Interviewer: The residue that stands out at this site is a tryptophan on a strand, with acidic residues close by. What is the target, and what do we start from?

Designer: The target is CutA, a divalent-cation tolerance protein from Aliikangiella, and the binder is an antibody Fv. Structures and verdicts alike are computed: each call of stronger or weaker binding is a prediction resting on a modelled interface, not a measurement. Numbering runs sequentially along each chain as shown.

Interviewer: Here are the sequences.
Target, CutA: MSHSESSDYKLCLTTVDNKSVAKEIALSLVQQKLVACVNVCSNLTSFYQWEGEIVEDREFLLLMKTSSLKIDELSAKLAEVHPYEVPEFIVLPIESGSQEYLDWISRSLE
Starting antibody, heavy then light: VH: EVQLVESGGGLVQPGGSLRLSCAASGFTVGDRHMVWVRQAPGKGLEWVAFIKHGSSETYYADTMKGRFTISRDNSKNTLYLQMNSLRAEDTAVYYCTREYGRGKDPAVWGQGTLVTVSS VL: DIQMTQSPSSLSASVGDRVTITCSASSSVIVLYWYQQKPGKSPKPWIYRNDNLASGVPSRFSGSGSGTDFTLTISSLQPEDFATYYCQHFNNKSRTFGQGTKVEIK

A model of the two together, with the target as the first chain:
Amino acid sequence: MSHSESSDYKLCLTTVDNKSVAKEIALSLVQQKLVACVNVCSNLTSFYQWEGEIVEDREFLLLMKTSSLKIDELSAKLAEVHPYEVPEFIVLPIESGSQEYLDWISRSLE
Amino acid sequence: EVQLVESGGGLVQPGGSLRLSCAASGFTVGDRHMVWVRQAPGKGLEWVAFIKHGSSETYYADTMKGRFTISRDNSKNTLYLQMNSLRAEDTAVYYCTREYGRGKDPAVWGQGTLVTVSS
Amino acid sequence: DIQMTQSPSSLSASVGDRVTITCSASSSVIVLYWYQQKPGKSPKPWIYRNDNLASGVPSRFSGSGSGTDFTLTISSLQPEDFATYYCQHFNNKSRTFGQGTKVEIK
Repeated sequence: MSHSESSDYKLCLTTVDNKSVAKEIALSLVQQKLVACVNVCSNLTSFYQWEGEIVEDREFLLLMKTSSLKIDELSAKLAEVHPYEVPEFIVLPIESGSQEYLDWISRSLE
Repeated sequence: EVQLVESGGGLVQPGGSLRLSCAASGFTVGDRHMVWVRQAPGKGLEWVAFIKHGSSETYYADTMKGRFTISRDNSKNTLYLQMNSLRAEDTAVYYCTREYGRGKDPAVWGQGTLVTVSS
Repeated sequence: DIQMTQSPSSLSASVGDRVTITCSASSSVIVLYWYQQKPGKSPKPWIYRNDNLASGVPSRFSGSGSGTDFTLTISSLQPEDFATYYCQHFNNKSRTFGQGTKVEIK
């Protein structure tokens, strides 16, 4: 029964190429209660196609924990503030977690 | 080499219309966010209109109030600004810009085209 | 639209001086850009995404700040730094510039 409620929780991903921007996005999202927390993972090496070339780049990964109820608003906020023309926004279901932690996510978003 | 070349500026009477063009080379205009920015003589930079990559989604500075229309023609790799109901305060150099991209991909500006609205 | 106010509107300083230009937003912004413009020329990218120097920009330039208050600093002013500097924020809907700060060398 507790695991069926975990489908209400999401792990979301975005990336950006600047530490200051990553930090400010994270702070803004938490302050607006769009996410319960953000982990900022530094020192990613990204490879992708851009303007006909393969680019090697340094980026920061933001791991965002939130509820399904916040996803539309979170997506809209990231589209508003993210500096990329095509920003990453990937939503993964949290299959399960400790009930105390999942409850904390819910309380943080109230 | 990425280049933007504006054209279509000139002298026009108040109330008139003018269409500016921006020919792009070195990239596909439809793949990028594009902006028109103007600068009145001796004044600062003022954004006019913005068109998003890949779509017809457009936005305008509050001061334009429906008089200007940004558009593009991907087959000609060209951005446009249609200006209607022109006023003396629209006198400016109009710049076409491609915004900063991902990574180290810098913003690009054209040389500008002068629009003069005068009787 | 968010309003961007630069301070000062103009300044004069001597070669070697530390110069600070501020940009204040009417509401919080996350991403800020700076441009340099010399008379008769198009603006040039100068600082992108708050604090990254554009290609070819000397290391005496730096960007800082967050929220509503951002600064561009020149640690030791050089004669070639005579220009007008503009801040800009942009988001998915708007691309607002500050009114500019003109830097003159005494």

Designer: The tryptophan is Trp50 of CutA. Heavy Arg32, Arg102 and Asp105 meet it, and the two arginines also pair with Glu51, Glu59 and Glu85. The light chain covers Asp17 to Ile25 and Glu80 to Pro83.

Interviewer: The first mutant is heavy G101L + light R49Q. What do the old residues do?

Designer: Heavy Gly101 only grazes Trp50. Light Arg49 forms a salt bridge with Asp17, lies against Asn18 and Pro83, and bonds to Asn18 through its backbone. The pair is predicted to weaken binding, so the baseline stays. Leu101 gains contact with Trp50 and Glu85, while Gln49 keeps its place but not its charge. Losing the salt bridge probably contributes, though the two changes can't be separated.

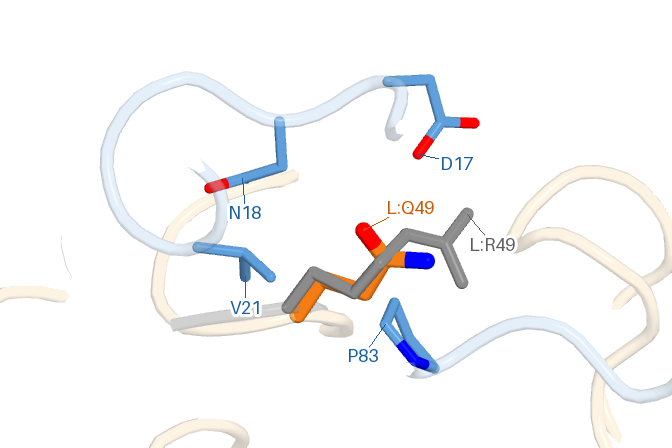
Light R49Q near Asp17, Asn18, Val21 and Pro83, with the old side chain gray, the new one orange and the target blue. Only one of the repeated predictions is pictured each time, with dashes for its possible hydrogen bonds; only those that persist from model to model count as bonds in the text.

Interviewer: Next comes heavy H33Y + light Y33F + light N50R.

Designer: Heavy His33 sits against Glu85 and bonds to it through its backbone. Light Tyr33 brushes Pro83, and light Asn50 hydrogen-bonds to Ser20. In silico this mutant underperforms the baseline by a wide margin and is dropped. The model can't settle on a reliable placement, so the contacts offer no explanation.

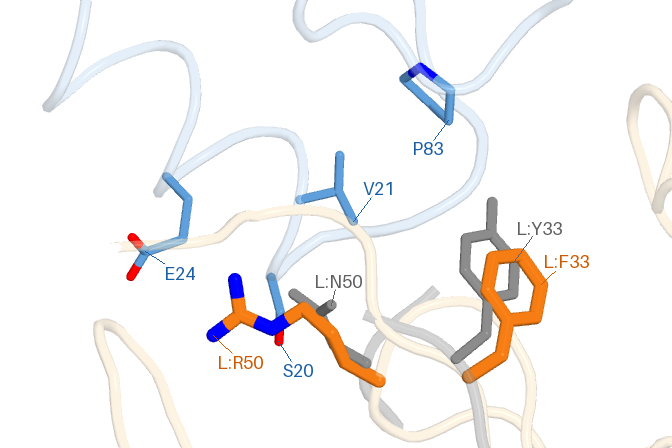
Light N50R and Y33F near Ser20, Val21, Glu24 and Pro83.

Interviewer: Then heavy R102W + heavy D105E, both in CDR-H3.

Designer: Arg102 lies across Tyr48, Trp50 and Tyr84 and forms a salt bridge with Glu59. Asp105 hydrogen-bonds to Trp50, despite having Glu51 nearby. Binding is predicted to diminish greatly, and the baseline holds. Again the modelled pose is unreliable. One plausible factor is that tryptophan can stack on aromatics but can't supply arginine's charge for Glu59.

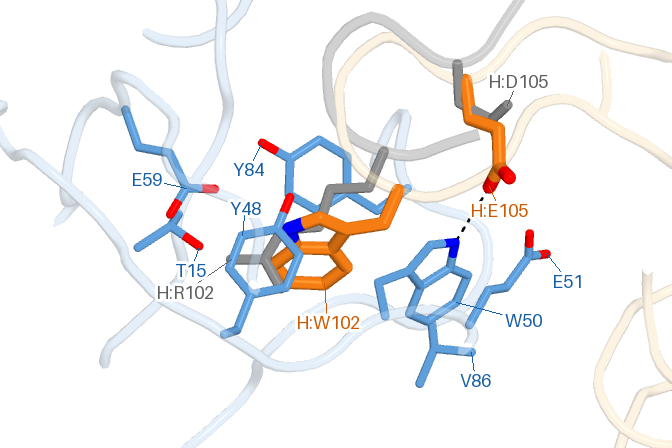
Heavy R102W and D105E near Thr15, Tyr48, Trp50, Glu51, Glu59, Tyr84 and Val86.

Interviewer: Light N52S stands alone. What does Asn52 contribute?

Designer: It hydrogen-bonds to Asn18 of CutA. The substitution is predicted to strengthen binding, so Ser52 joins the baseline. Serine makes the same hydrogen bond with a smaller side chain. The listed contacts don't show where the gain comes from.

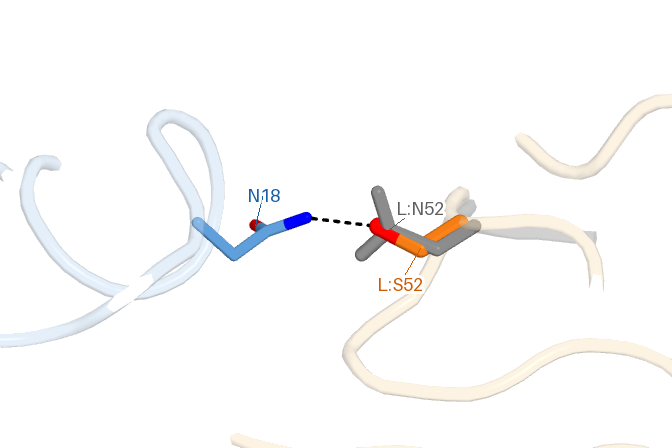
Light N52S near Asn18.

Interviewer: Now heavy F27R + heavy D31H + light R49N.

Designer: Heavy Phe27 and Asp31 just graze Glu51 and Glu85, respectively. Light Arg49 still pairs with Asp17 and now reaches Val21 too. The trio underperforms in silico and isn't carried forward. Arg27 and His31 make only marginal contact with Glu51. Asn49 swaps the salt bridge for a hydrogen bond to Asp17 and leaves Pro83, which may be part of the cost.

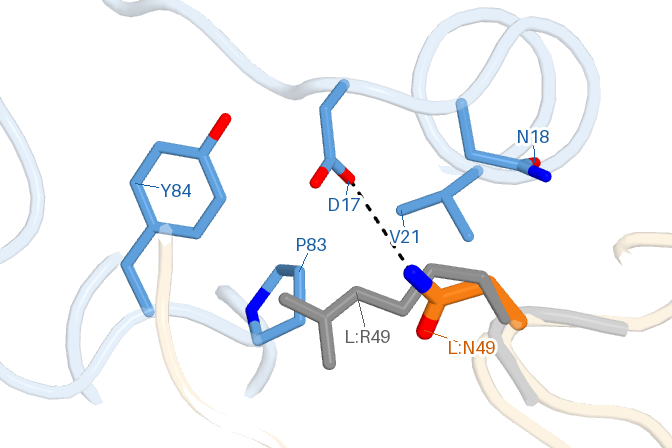
Light R49N near Asp17, Asn18, Val21, Pro83 and Tyr84.

Interviewer: Light F90W puts one large aromatic in place of another.

Designer: Phe90 has no steady contact with the target. The mutant is predicted to bind about as well as the baseline, which stays unchanged. Trp90 does reach His82 and Pro83, but heavy His33 loses its backbone bond to Glu85 and light Ser66 leaves Glu24. Gains and losses may simply offset each other.

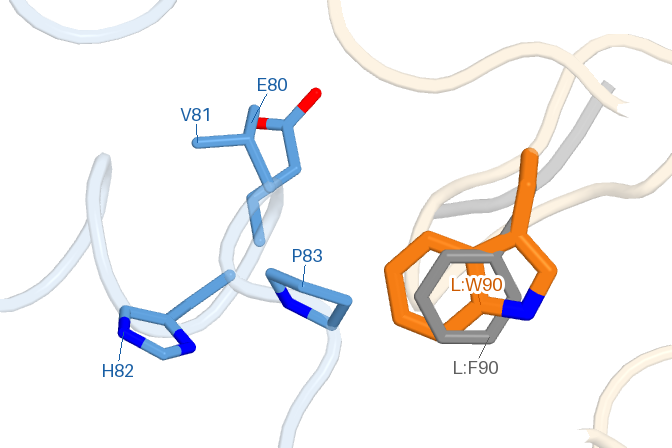
Light F90W near Glu80, Val81, His82 and Pro83.

Interviewer: Light N50G removes a side chain altogether.

Designer: That side chain is the one bonding to Ser20. Without it, binding is predicted to weaken, and the baseline keeps Asn50. Gly50 touches nothing steadily. Light Asp51 picks up a bond to Ser20, yet Val31 leaves Val21 and Arg49 loses its backbone bond to Asn18. A polar side chain at 50 probably helps hold this edge.

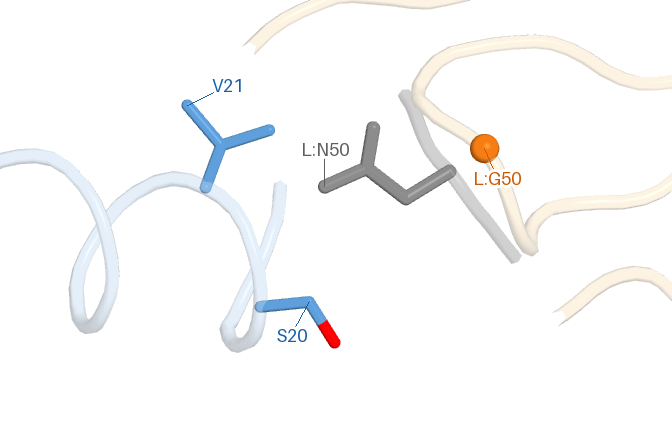
Light N50G near Ser20 and Val21.

Interviewer: Next is heavy G103Y + light I30V + light R49D.

Designer: Heavy Gly103 bonds to Asp17 through its backbone, light Ile30 nestles against Glu24, Ile25 and Val81, and Arg49 makes its usual salt bridge. Against the baseline, this mutant is predicted to diminish binding, and it is set aside. Tyr103 turns to Val55 and Asp57, and Val30 gives up Ile25. Asp49 now sits near Asp17, where like charges should repel, a likely contributor among three changes.

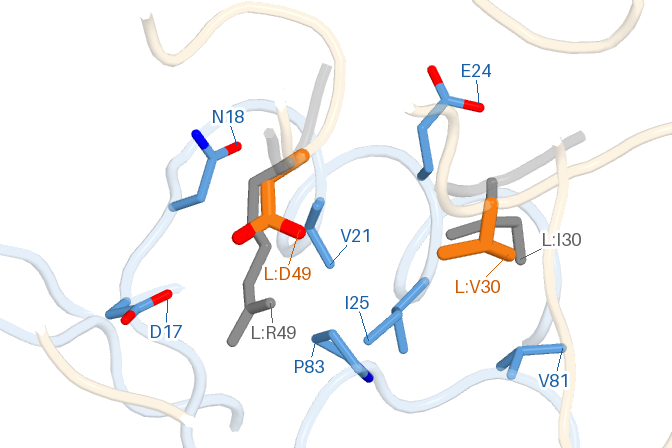
Light R49D and I30V near Asp17, Asn18, Val21, Glu24, Ile25, Val81 and Pro83.

Interviewer: Heavy H33N + light F90W + light R95K brings back a familiar substitution.

Designer: His33 contacts Glu85 as before, while Phe90 and Arg95 have no steady target contact. The combination outperforms the baseline in silico and replaces it. Asn33 keeps both the packing and the backbone bond to Glu85, Trp90 covers His82 and Pro83, and Lys95 stays clear of the target. F90W alone is neutral, so the gain needs at least one partner; which one isn't resolved.

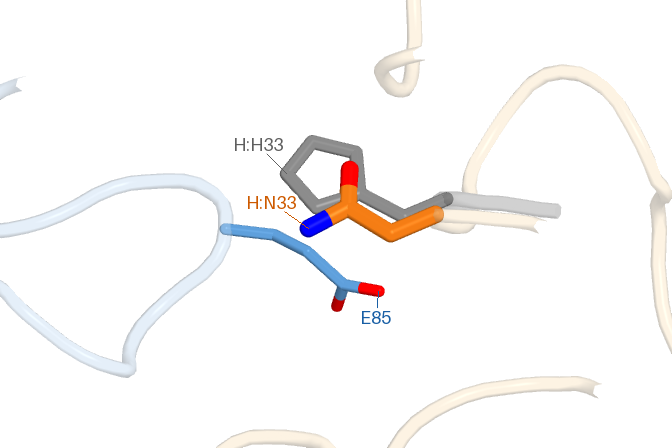
Heavy H33N near Glu85.

Interviewer: From that new baseline, heavy R102L + heavy G103N + light W90I.

Designer: Arg102 has its salt bridge with Glu59, Gly103 its backbone bond to Asp17, and Trp90 its contact with His82 and Pro83. Binding is predicted to drop sharply, so all three old residues remain. Leu102 still covers Tyr48, Trp50 and Tyr84, Asn103 shifts to Val55, and Ile90 finds no steady contact. Greasy packing without a positive charge seems a poor match for Glu59, though the other two changes may matter as well.

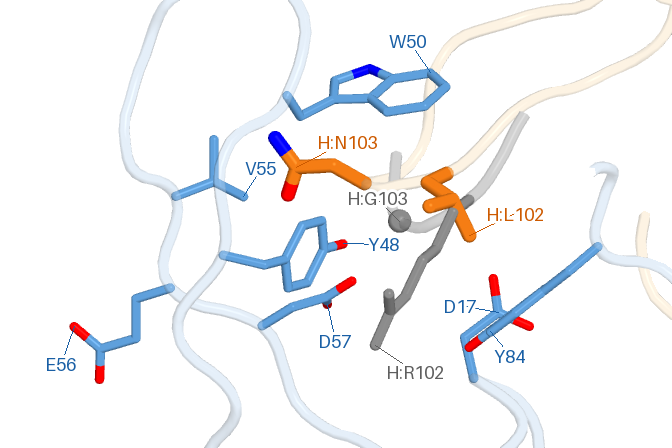
Heavy R102L and G103N near Asp17, Tyr48, Trp50, Val55, Glu56, Asp57 and Tyr84.

Interviewer: Heavy N33H + light W90F restores two starting residues.

Designer: Asn33 and Trp90 hold the contacts just described. The double mutant underperforms the baseline, which is kept. His33 still touches Glu85 but loses the backbone bond, and Phe90 no longer reaches His82 or Pro83. The smaller aromatic may simply fall short, but the loss can't be assigned to either change.

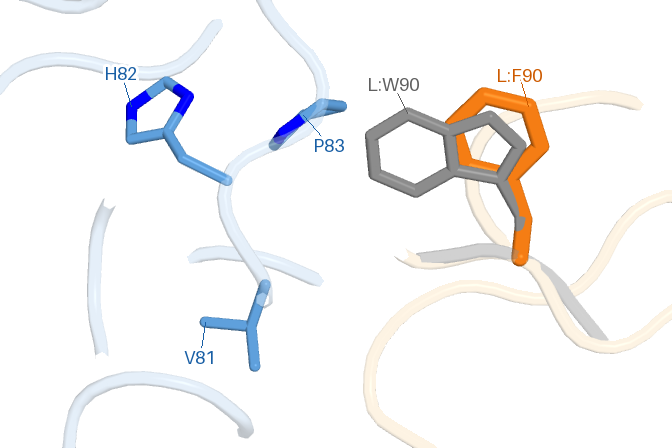
Light W90F near Val81, His82 and Pro83.

Interviewer: Heavy D31E + heavy H53G + light N50H?

Designer: Asp31 grazes Glu85. His53 packs there too, and its side chain bonds to Glu85's backbone. Light Asn50 both touches and hydrogen-bonds to Ser20. Together the substitutions are predicted to weaken binding, and none is adopted. Glu31 comes close to Glu51, Gly53 barely meets Glu85, and His50 packs on Ser20 and Glu24 without the hydrogen bond. Losing His53's side chain is one likely cost.

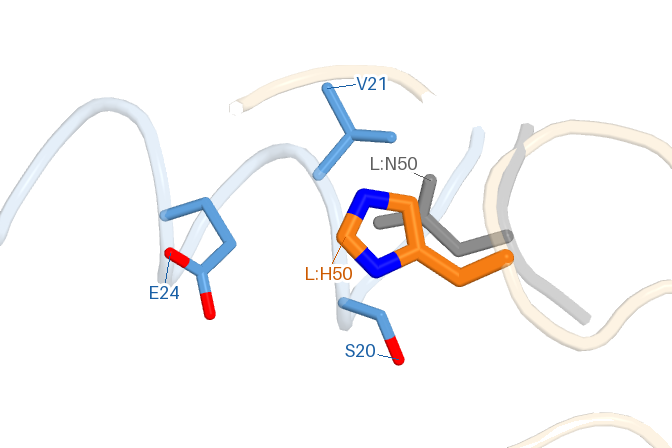
Light N50H near Ser20, Val21 and Glu24.

Interviewer: Heavy R32N + heavy G103R + light N50L moves a positive charge along the heavy chain.

Designer: Arg32 pairs with Glu51 and Glu85, Gly103 bonds to Asp17, and Asn50 serves Ser20. The mutant is predicted to diminish binding, so the baseline stands. Arg103 does pair with Glu51 and packs on Trp50, but Asn32 loses its steady contacts, Asn33 leaves Glu85, and Leu50 offers only packing. The new charge apparently doesn't make up for what is lost.

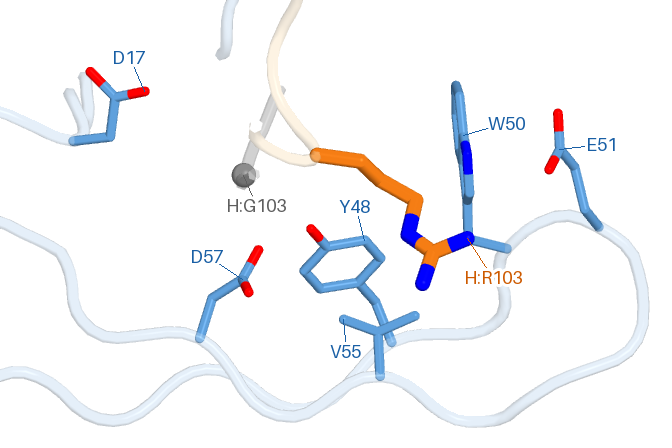
Heavy G103R near Asp17, Tyr48, Trp50, Glu51, Val55 and Asp57.

Interviewer: Heavy V29F + heavy A107G changes two residues that don't steadily touch CutA. Does anything happen?

Designer: Yes. The pair is predicted to boost binding and becomes the new baseline. Phe29 and Gly107 still make no steady contact themselves, but heavy Thr28 now hydrogen-bonds to Glu51 through both backbone and side chain, and Arg32 packs on Trp50. The effect looks indirect, perhaps through loop shape, and can't be divided between the two.

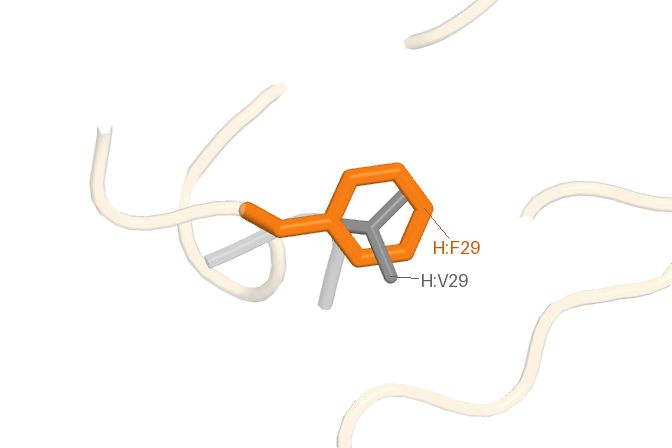
Heavy V29F, with no target residue close enough to draw.

Interviewer: Heavy T28R + heavy R32G changes both of those responding residues.

Designer: Thr28 has its new bonds to Glu51, and Arg32 covers Trp50 and pairs with Glu85. This mutant underperforms in silico and is rejected. Arg28 packs on Glu51 and keeps only the backbone bond. Gly32 touches nothing steadily, and Asn33 loses Glu85. Glycine can't replace arginine's charge or bulk, which probably hurts.

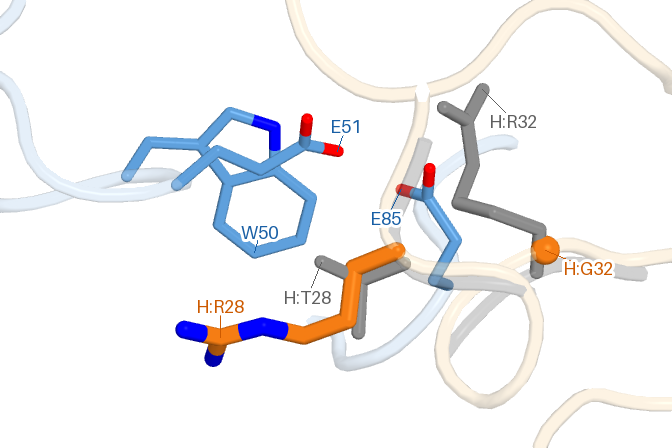
Heavy T28R and R32G near Trp50, Glu51 and Glu85.

Interviewer: Heavy F29I + heavy D31E + light S52N?

Designer: Phe29 makes no steady contact, Asp31 grazes Glu85, and Ser52 bonds to Asn18. The trio is predicted to weaken binding severely, leaving the baseline intact. Asn52 keeps the bond to Asn18, and Glu31 still only grazes Glu85. Thr28, however, loses its bonds to Glu51, and Arg32 leaves Trp50. Ile29 may not support that loop as phenylalanine does, but the changes come together.

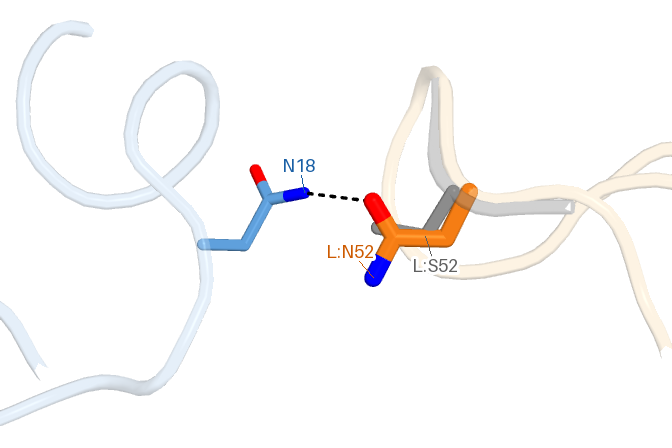
Light S52N near Asn18.

Interviewer: Finally, heavy R102N, on its own.

Designer: Arg102 spans Tyr48, Trp50 and Tyr84 and pairs with Glu59. The single substitution is predicted to weaken binding, so arginine stays. Asn102 touches only Tyr48, and neighbouring Lys104 loses its salt bridge with Asp57. A shorter, uncharged side chain probably can't do both of arginine's jobs.

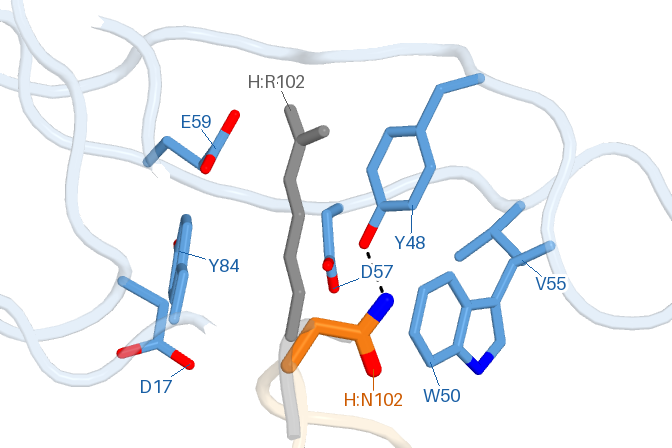
Heavy R102N near Asp17, Tyr48, Trp50, Val55, Asp57, Glu59 and Tyr84.

Interviewer: Which design ends up on top?

Designer: The heavy V29F + A107G mutant, which also carries heavy H33N and light N52S, F90W and R95K. It is predicted to bind far better than the start.
Final antibody, heavy then light: VH: EVQLVESGGGLVQPGGSLRLSCAASGFTFGDRNMVWVRQAPGKGLEWVAFIKHGSSETYYADTMKGRFTISRDNSKNTLYLQMNSLRAEDTAVYYCTREYGRGKDPGVWGQGTLVTVSS VL: DIQMTQSPSSLSASVGDRVTITCSASSSVIVLYWYQQKPGKSPKPWIYRNDSLASGVPSRFSGSGSGTDFTLTISSLQPEDFATYYCQHWNNKSKTFGQGTKVEIK

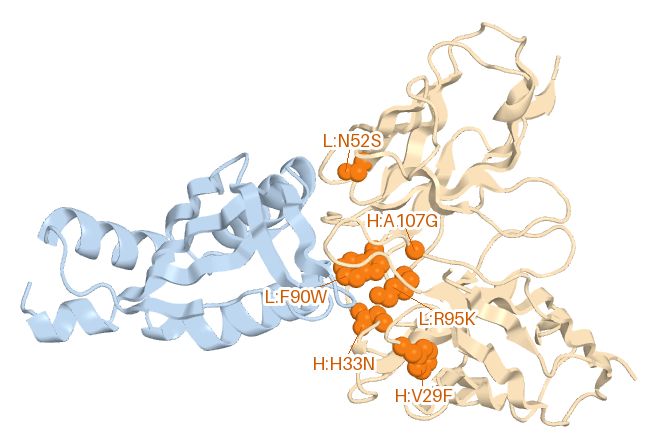
The whole final complex, target pale blue and binder pale orange, with side chains that differ from the start as orange spheres.

Interviewer: What does this target want from a binder?

Designer: The predictions favor positive charge against its acidic patches, combined with contact to its aromatics. Heavy Arg102 is the clearest case: tryptophan, leucine and asparagine all lose there, asparagine on its own. Heavy Arg32 and light Arg49 look similar, facing Glu85 and Asp17, though their replacements were only tried in combinations.

Interviewer: And the smaller positions?

Designer: Light 50 favors asparagine, whose side chain bonds to Ser20; glycine alone is worse, and arginine, histidine and leucine appear only in losing groups. Light 52 favors a small polar serine beside Asn18. Heavy 33 seems to suit asparagine near Glu85, and light 90 tryptophan over His82 and Pro83, but neither is proven alone. Heavy Phe29 may help from behind the interface.

Interviewer: What should a designer avoid?

Designer: Adding acids near Asp17 or Glu51, trimming arginines to neutral side chains, and trusting new contacts by themselves. Several losing mutants gain contacts while giving up better-placed ones.